User: The target is the glycine cleavage system H protein from Ceratobasidiaceae.

Target sequence: MFRSLYSSVRVASPLLRTHVSPRSALFARTIVTKRYTKEHEWISYDSETKLGTISITDYAQRQLGDVVFVELHPKGTKVEAGDSIGAVESVKAASDIYAPVTGTIKELNSTLEGKPSLLNSSPETDGWLCKIELSDPSQIEGLLKEDEYTKFCENETSS

Starting minibinder: QSLEEFLRDSMAEAMETYERVAARYLERSARSVERAGGLTEETLEDILRNLEMIGMIVVETVFLQNYRQQ

The two are predicted to dock like this:
């Protein structure tokens, strides 16, 4: 059973405000790669940290309508690409969320507990769902680039 | 639309929406409880807290959106 963000996330804030790694600052130009799935998720992969930030796309949130609840696997869960990692509930529908990559869930966006509508207003920025530490970064290359995803969405709605 | 009609219609919509969302949530929860070998007090408390949160957010979402569309 999914633990809700409300039951599993009872954390003190991370206490990392005390330093910025000089190496991270030096490599601010490190490539962040954005990819998409046919299940309408995006992943923003930081090759330095091997962390992928994941959420639903702007296209997906438009199809869902007003989001009222988000349920995700808890921090520490190991997932394989294609596994269900949670669900998004809206006033009119629900959508399962699938892991675009294999790895371990390292962080959940606790802001969504009180404001699931961030998925509607900022789906590809502040409305991130979780961060996964990739165990196999080569999987990023198998995902859709932005233009490929755009064409995929056009084919879904046109015909 | 009168205030009374707005409140009545919005509450009816919120109740209908809550029933659908809660039913989907409970169906998933029931399957998870079966896989875990049964319901524990801790898991029940989590489910109840989630049902409460769902209700609060649904009511807020429906009422505010209906208000903004007037």
């Amino acid at each position: 059973m999914f633990r809700s963000l409300y039951s599993s996330v009872r954390v003190a804030s991370p206490l990392l405000r005390t330093h910025v790694s000089p190496r991270s600052a030096l490599f601010a130009r490190t490539i962040v790669t954005k990819r998409y799935t046919k299940e309408h998720e995006w992943i923003s992969y930081d090759s330095e940290t091997k962390l992928g930030t994941i959420s639903i796309t702007d296209y997906a949130q438009r199809q869902l309508g007003d989001v009222v609840f988000v349920e995700l696997h808890p921090k520490g869960t190991k997932v394989e690409a294609g596994d269900s990692i949670g669900a998004v509930e809206s006033v009119k529908a629900a959508s399962d969320i699938y892991a675009p990559v294999t790895g371990t869930i390292k962080e959940l966006n606790s802001t969504l507990e009180g404001k699931p509508s961030l998925l509607n207003s900022s789906p590809e920025t502040d409305g991130w769902l979780c961060k996964i530490e990739l165990s196999d970064p080569s999987q990023i290359e198998g995902l859709l680039k932005e233009d490929e995803y755009t064409k995929f969405c056009e084919n879904e709605t046109s015909s | 639309q009168s205030l009374e009609e707005f409140l009545r219609d919005s509450m009816a919509e919120a109740m209908e929406t809550y029933e659908r969302v809660a039913a989907r949530y409970l169906e998933r929860s029931a399957r998870s409880v079966e896989r875990a070998g049964g319901l524990t007090e801790e898991t029940l408390e989590d489910i109840l807290r989630n049902l409460e949160m769902i209700g609060m957010i649904v009511v807020e979402t429906v009422f505010l959106q209906n208000y903004r569309q007037q």

Reply: The complexes are modeled, and every binding outcome is a prediction drawn from them rather than a measurement.

User: What does R49H do to the binder?

Reply: Predicted affinity is about unchanged. Arg49, in the binder's second helix, has no steady target partner, while histidine hydrogen bonds to target Glu113. The bond brings no clear benefit, so the starting design remains the current lead.

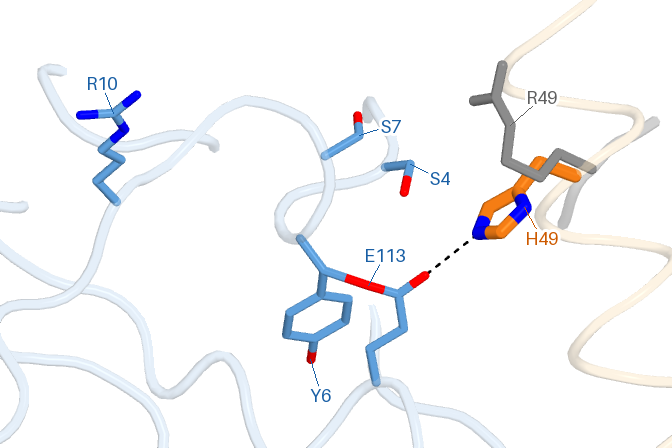
R49H is shown with the old side chain gray, the new one orange, and target residues including Tyr6 and Glu113 blue. The close-ups each come from a single predicted structure, whose polar contacts are dashed; the text goes by what most predictions agree on, which may be fewer bonds.

User: And M53Q, a turn further along?

Reply: It scores level with the current lead. Met53 rests against target Tyr6; in a shifted pose, glutamine meets target Pro116 and hydrogen bonds to the Glu113 backbone, apparently an even trade.

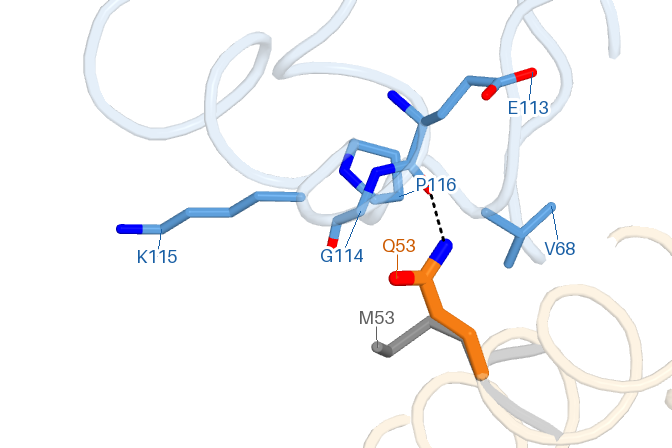
M53Q is shown near target Glu113 and Pro116, with the old binder laid onto the new pose.

User: What about S32R in the first helix?

Reply: Predicted binding is much the same. Serine makes no lasting target contact, whereas arginine forms a salt bridge with target Glu71. Such pairs often add little when water competes for the charges.

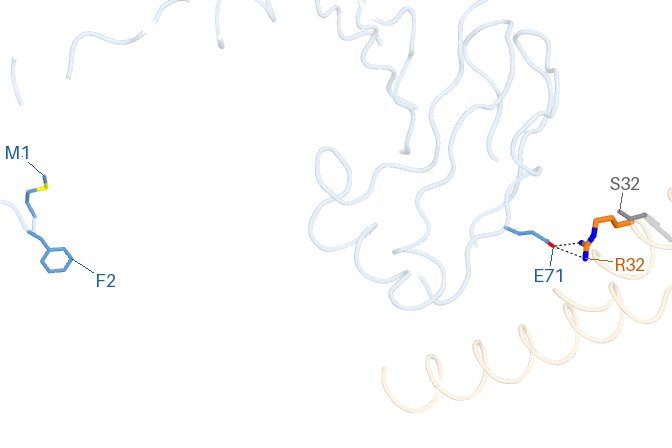
S32R is shown with target Met1, Phe2 and Glu71.

User: How does R28M fare?

Reply: It is a comparable predicted binder. Arg28, in the first helix, forms salt bridges with target Glu71 and Glu89, while methionine only lies against Glu71. The pose shifts, and binder Arg20 gains a salt bridge to target Glu89 and a hydrogen bond to the Ser90 backbone, which may compensate.

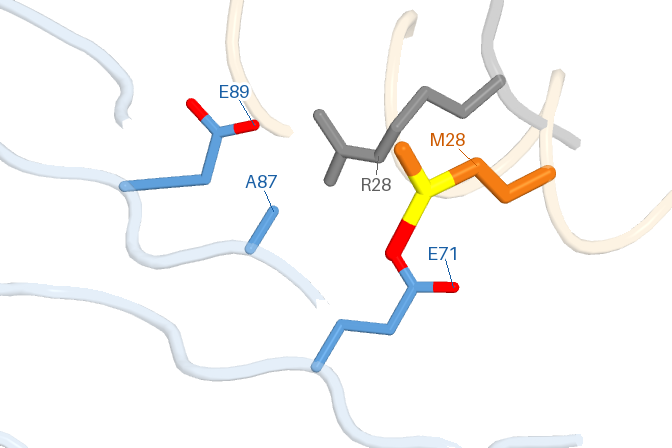
R28M is shown with target Glu71, Ala87 and Glu89.

User: What happens with V21N?

Reply: Predicted affinity decreases sharply. Val21, in the first helix, nestles against target Val68 and Glu89, and with asparagine the binder cannot be placed reliably. Burying a polar amide there is probably costly.

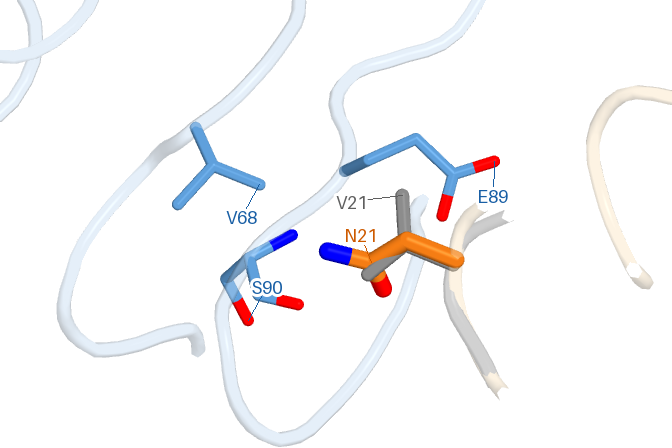
The V21N variant is laid onto the earlier pose beside target Val68, Glu89 and Ser90.

User: And S29A?

Reply: Predicted affinity holds steady. Neither side chain at this first-helix position consistently reaches the target.

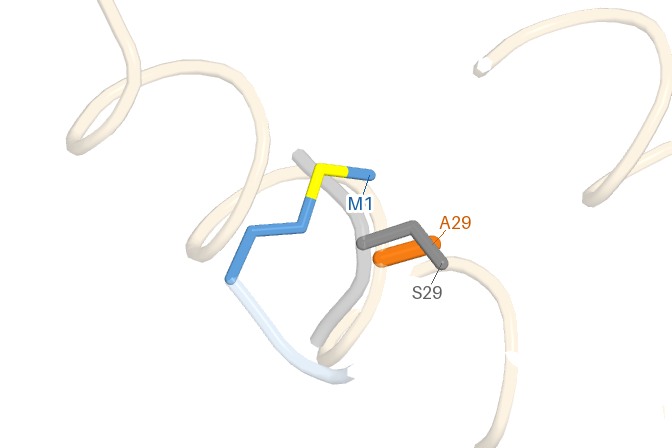
S29A is shown with target Met1.

User: What does M53Y give?

Reply: This variant scores on a par with the current lead. Tyrosine exchanges methionine's contact with target Tyr6 for packing against Phe69 and a hydrogen bond to the Glu113 backbone. Binder Arg24 also moves its packing from target Glu89 to Ala93. Position 53 seems tolerant of varied chemistry.

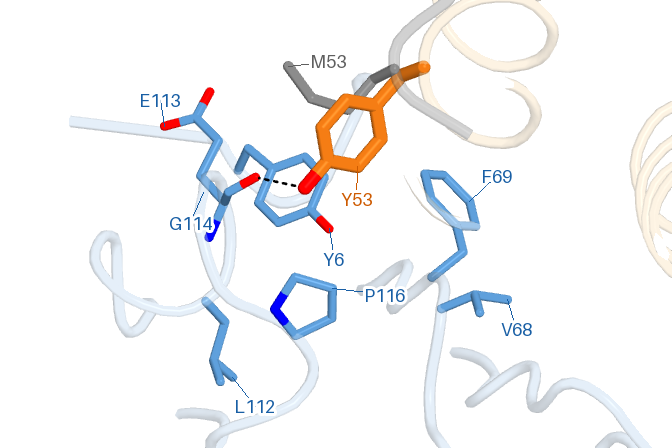
M53Y is shown with target residues including Tyr6, Phe69 and Glu113.

User: How about T17Y?

Reply: By the model, it is about as likely to bind. Tyrosine, like threonine at this first-helix site, sits against target Val91. The pose shifts, and binder Arg20 loses its hydrogen bond to that valine's backbone.

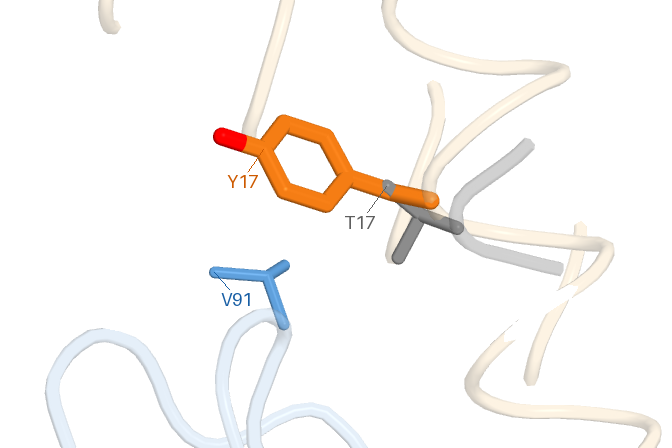
T17Y is shown with target Val91.

User: And I54W?

Reply: Predicted binding is weaker. Ile54, in the second helix, presses against target Phe69, but the variant has no dependable modeled position. Both side chains are hydrophobic, so tryptophan's bulk is the likely problem.

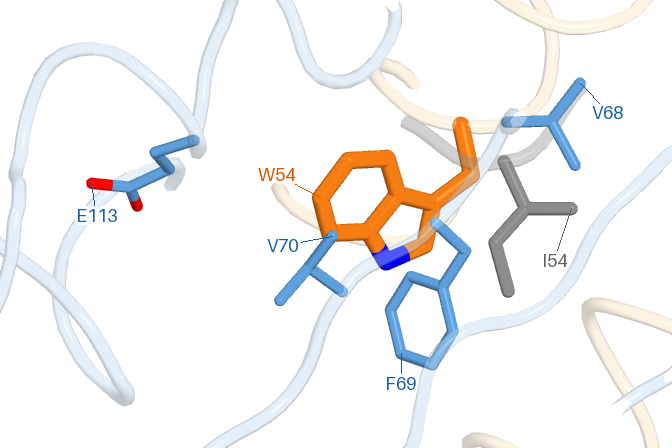
I54W is shown with target Val68, Phe69, Val70 and Glu113.

User: What does R28E do?

Reply: It makes a far poorer predicted binder. Arginine pairs with target Glu71 and Glu89, whereas glutamate leaves the docking uncertain. Since neutral methionine is tolerated, repulsion between acids is a likelier cause than the missing salt bridges alone. The current lead is still the starting design.

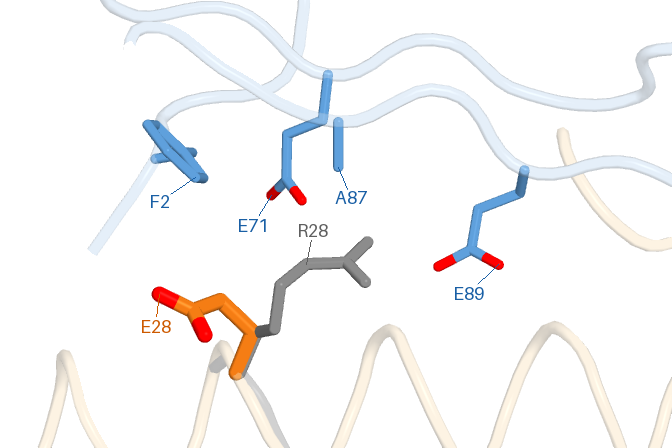
The R28E variant is laid onto the earlier pose near target Glu71, Ala87 and Glu89.

User: What about T17V?

Reply: Predicted affinity increases greatly, and this variant becomes the current lead. Valine replaces threonine's hydroxyl with a methyl and only grazes target Val91, which threonine lies against. The pose shifts, and binder Arg20 adds a hydrogen bond to the backbone of target Ser90. A small nonpolar residue may let the helix settle in a way that threonine and tyrosine do not, though its own contact cannot explain the gain.

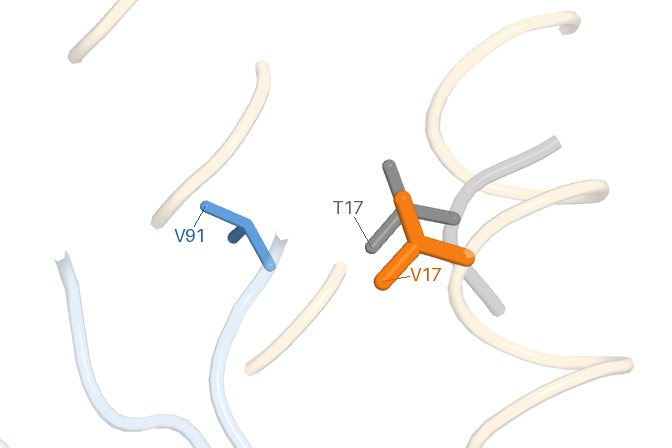
T17V is shown with target Val91.

User: How does R20T compare with that?

Reply: It scores far below the current lead. Arg20 reaches from the first helix to hydrogen bond with the backbone of target Ser90 and Val91; threonine, probably too short, has no stable partner. Binder Arg24 picks up backbone bonds to target Ser90 and Ala93, but binder Tyr25 and Thr61 lose their packing with target Glu71 and Val91, respectively.

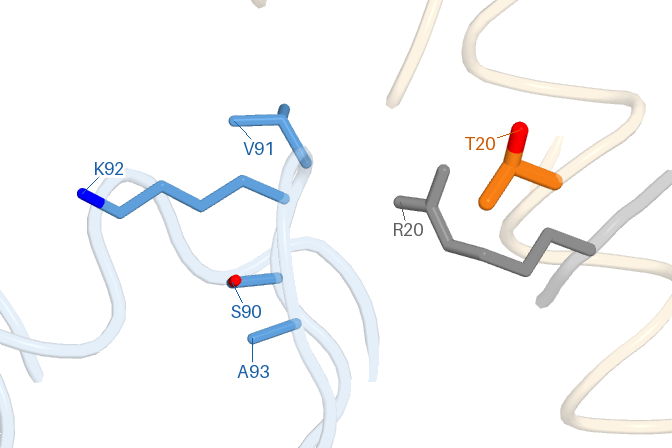
R20T is shown with target Ser90, Val91, Lys92 and Ala93.

User: And N50K?

Reply: Predicted binding is stronger, so N50K joins T17V in the current lead. With Val17 in place, Asn50 in the second helix has no steady target contact, while lysine brushes target Phe69 and Glu113. Binder Thr61 loses contact with target Val91. These contacts explain little, but a positive charge may suit the acidic surroundings.

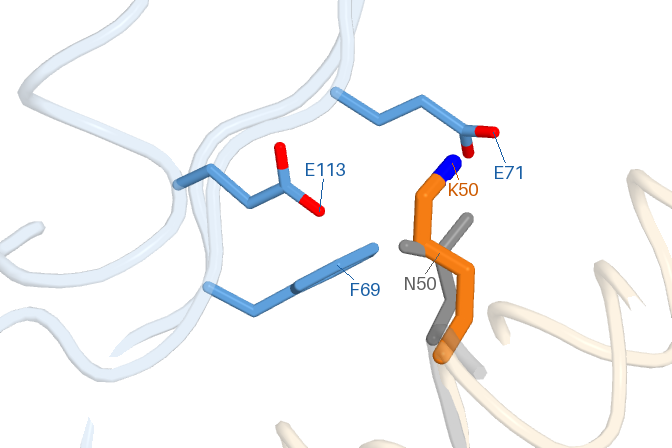
N50K is shown with target Phe69, Glu71 and Glu113.

User: What happens with R20W?

Reply: The variant is less likely to bind, by the model. In the current lead, Arg20 pairs with target Glu89 and bonds to the Ser90 and Val91 backbone. Tryptophan instead lies across target Lys92, Ala93 and Ala94. Together with R20T, this suggests that arginine's polar contacts matter more than bulk.

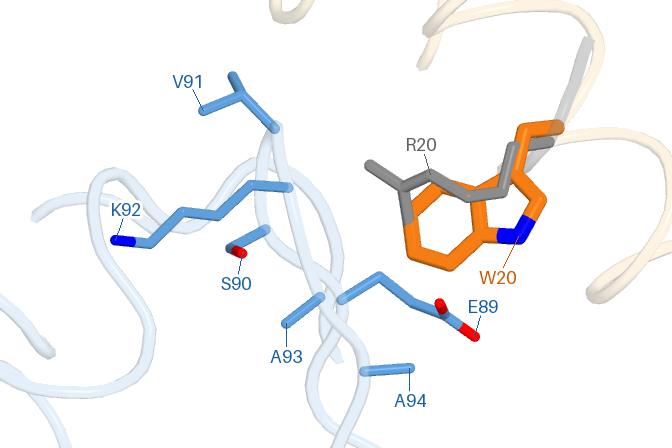
R20W is shown with the target stretch from Glu89 to Ala94.

User: How about R24Y, a turn along that helix?

Reply: Predicted affinity decreases. Arg24 lies against target Glu89 and forms a salt bridge with it. Tyrosine extends the packing to target Phe69 and Ala87 but cannot pair charges, and binder Arg28 also loses its bridge to Glu89. A new bridge from binder Lys50 to target Glu113 apparently falls short of compensating.

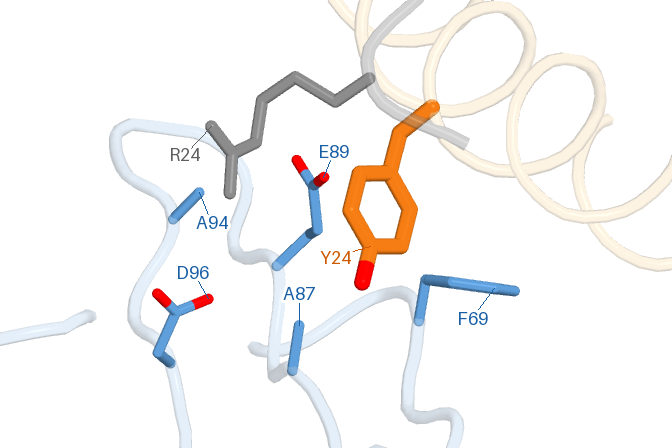
R24Y is shown with target residues including Phe69, Ala87 and Glu89.

User: And Q65H?

Reply: Predicted binding hardly changes, and the substitution is not kept. Gln65, late in the second helix, hydrogen bonds to target Asp66, which histidine merely skims. A new salt bridge between binder Arg49 and target Glu113 may offset that loss.

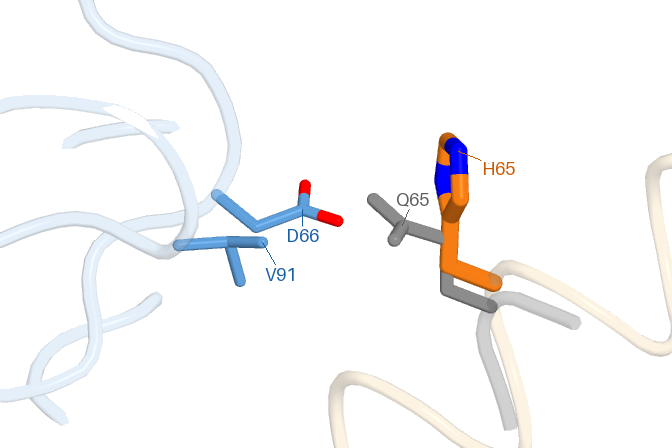
Q65H is shown with target Asp66 and Val91.

User: What does R24I do?

Reply: Predicted binding is much weaker. Isoleucine keeps arginine's packing against target Glu89 but not its salt bridge. Binder Arg28 loses its bridge to target Glu71, although binder Lys50 takes up that partner and Arg49 pairs with target Glu113. As with tyrosine, the missing charge at position 24 is a plausible cause.

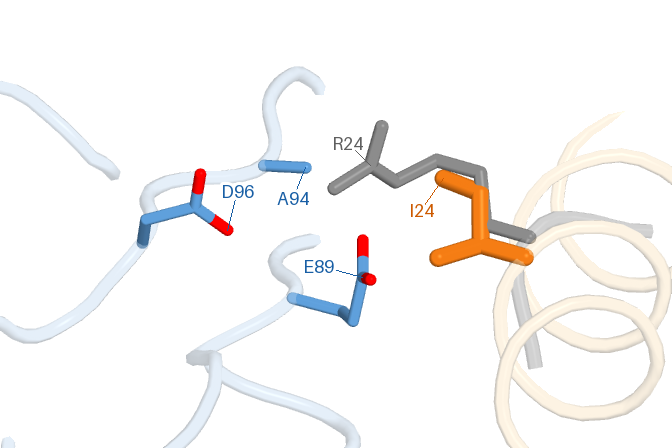
R24I is shown with target Glu89, Ala94 and Asp96.

User: What about Y25H?

Reply: It is a better predicted binder and becomes the current lead. Tyr25, in the first helix, rests against target Phe69 and Glu71. Histidine keeps the Phe69 contact and hydrogen bonds to Glu71. Binder Arg28 now meets target Ala87, while binder Arg49 and Lys50 form salt bridges with target Glu113 and Glu71, respectively. The smaller polar ring may better suit this boundary between aromatic and acidic surface.

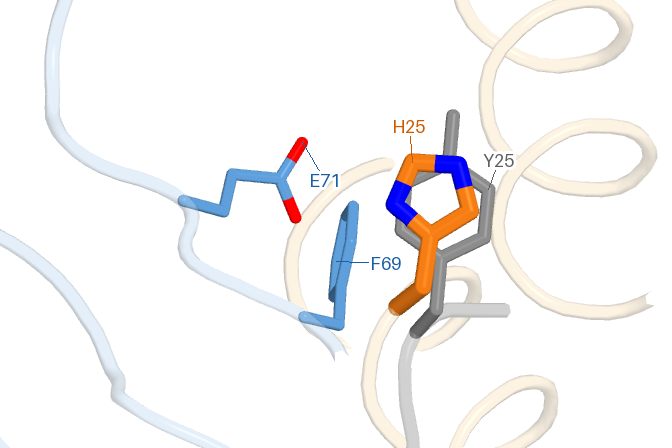
Y25H is shown with target Phe69 and Glu71.

User: Which design ranks highest overall?

Reply: The variant combining T17V, N50K and Y25H, which scores far above the start and has a confidently modeled interface.

Its sequence: QSLEEFLRDSMAEAMEVYERVAARHLERSARSVERAGGLTEETLEDILRKLEMIGMIVVETVFLQNYRQQ

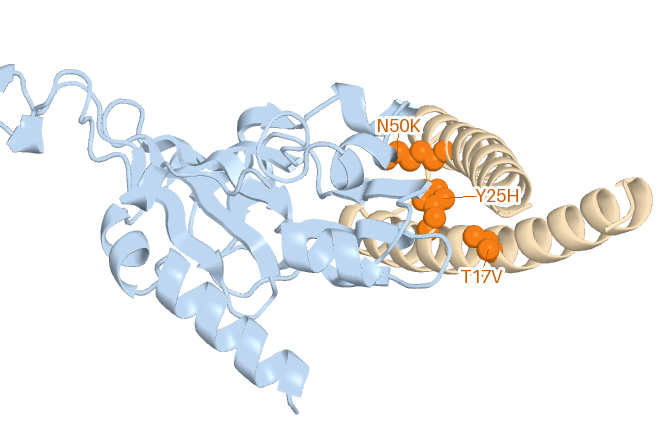
The whole final complex is shown with the target pale blue, the binder pale orange, and side chains that differ from the start as orange spheres.

User: What does this target want from a binder?

Reply: The predictions favor a compact hydrophobic center, with binder Val21, Ile54, Ile57 and Val58 covering the target strand at Val68 and Phe69. Beside the target loop at Val91, they prefer small, nonpolar valine at binder position 17.

Around that center, they favor positive charges and hydrogen bond donors. In the final design, binder Arg20 holds the backbone of target Ser90 and Val91, and binder Arg24 pairs with target Glu89 and Asp96. Binder His25 and Lys50 each touch target Phe69 while engaging Glu71. Binder positions 29, 32, 49, 53 and 65 accept the substitutions tried without a clear gain, so an added contact need not raise predicted affinity.

On the binder, the predictions argue against a polar amide at 21, a bulky ring at 54, a negative charge at 28, and replacing the arginine at either 20 or 24.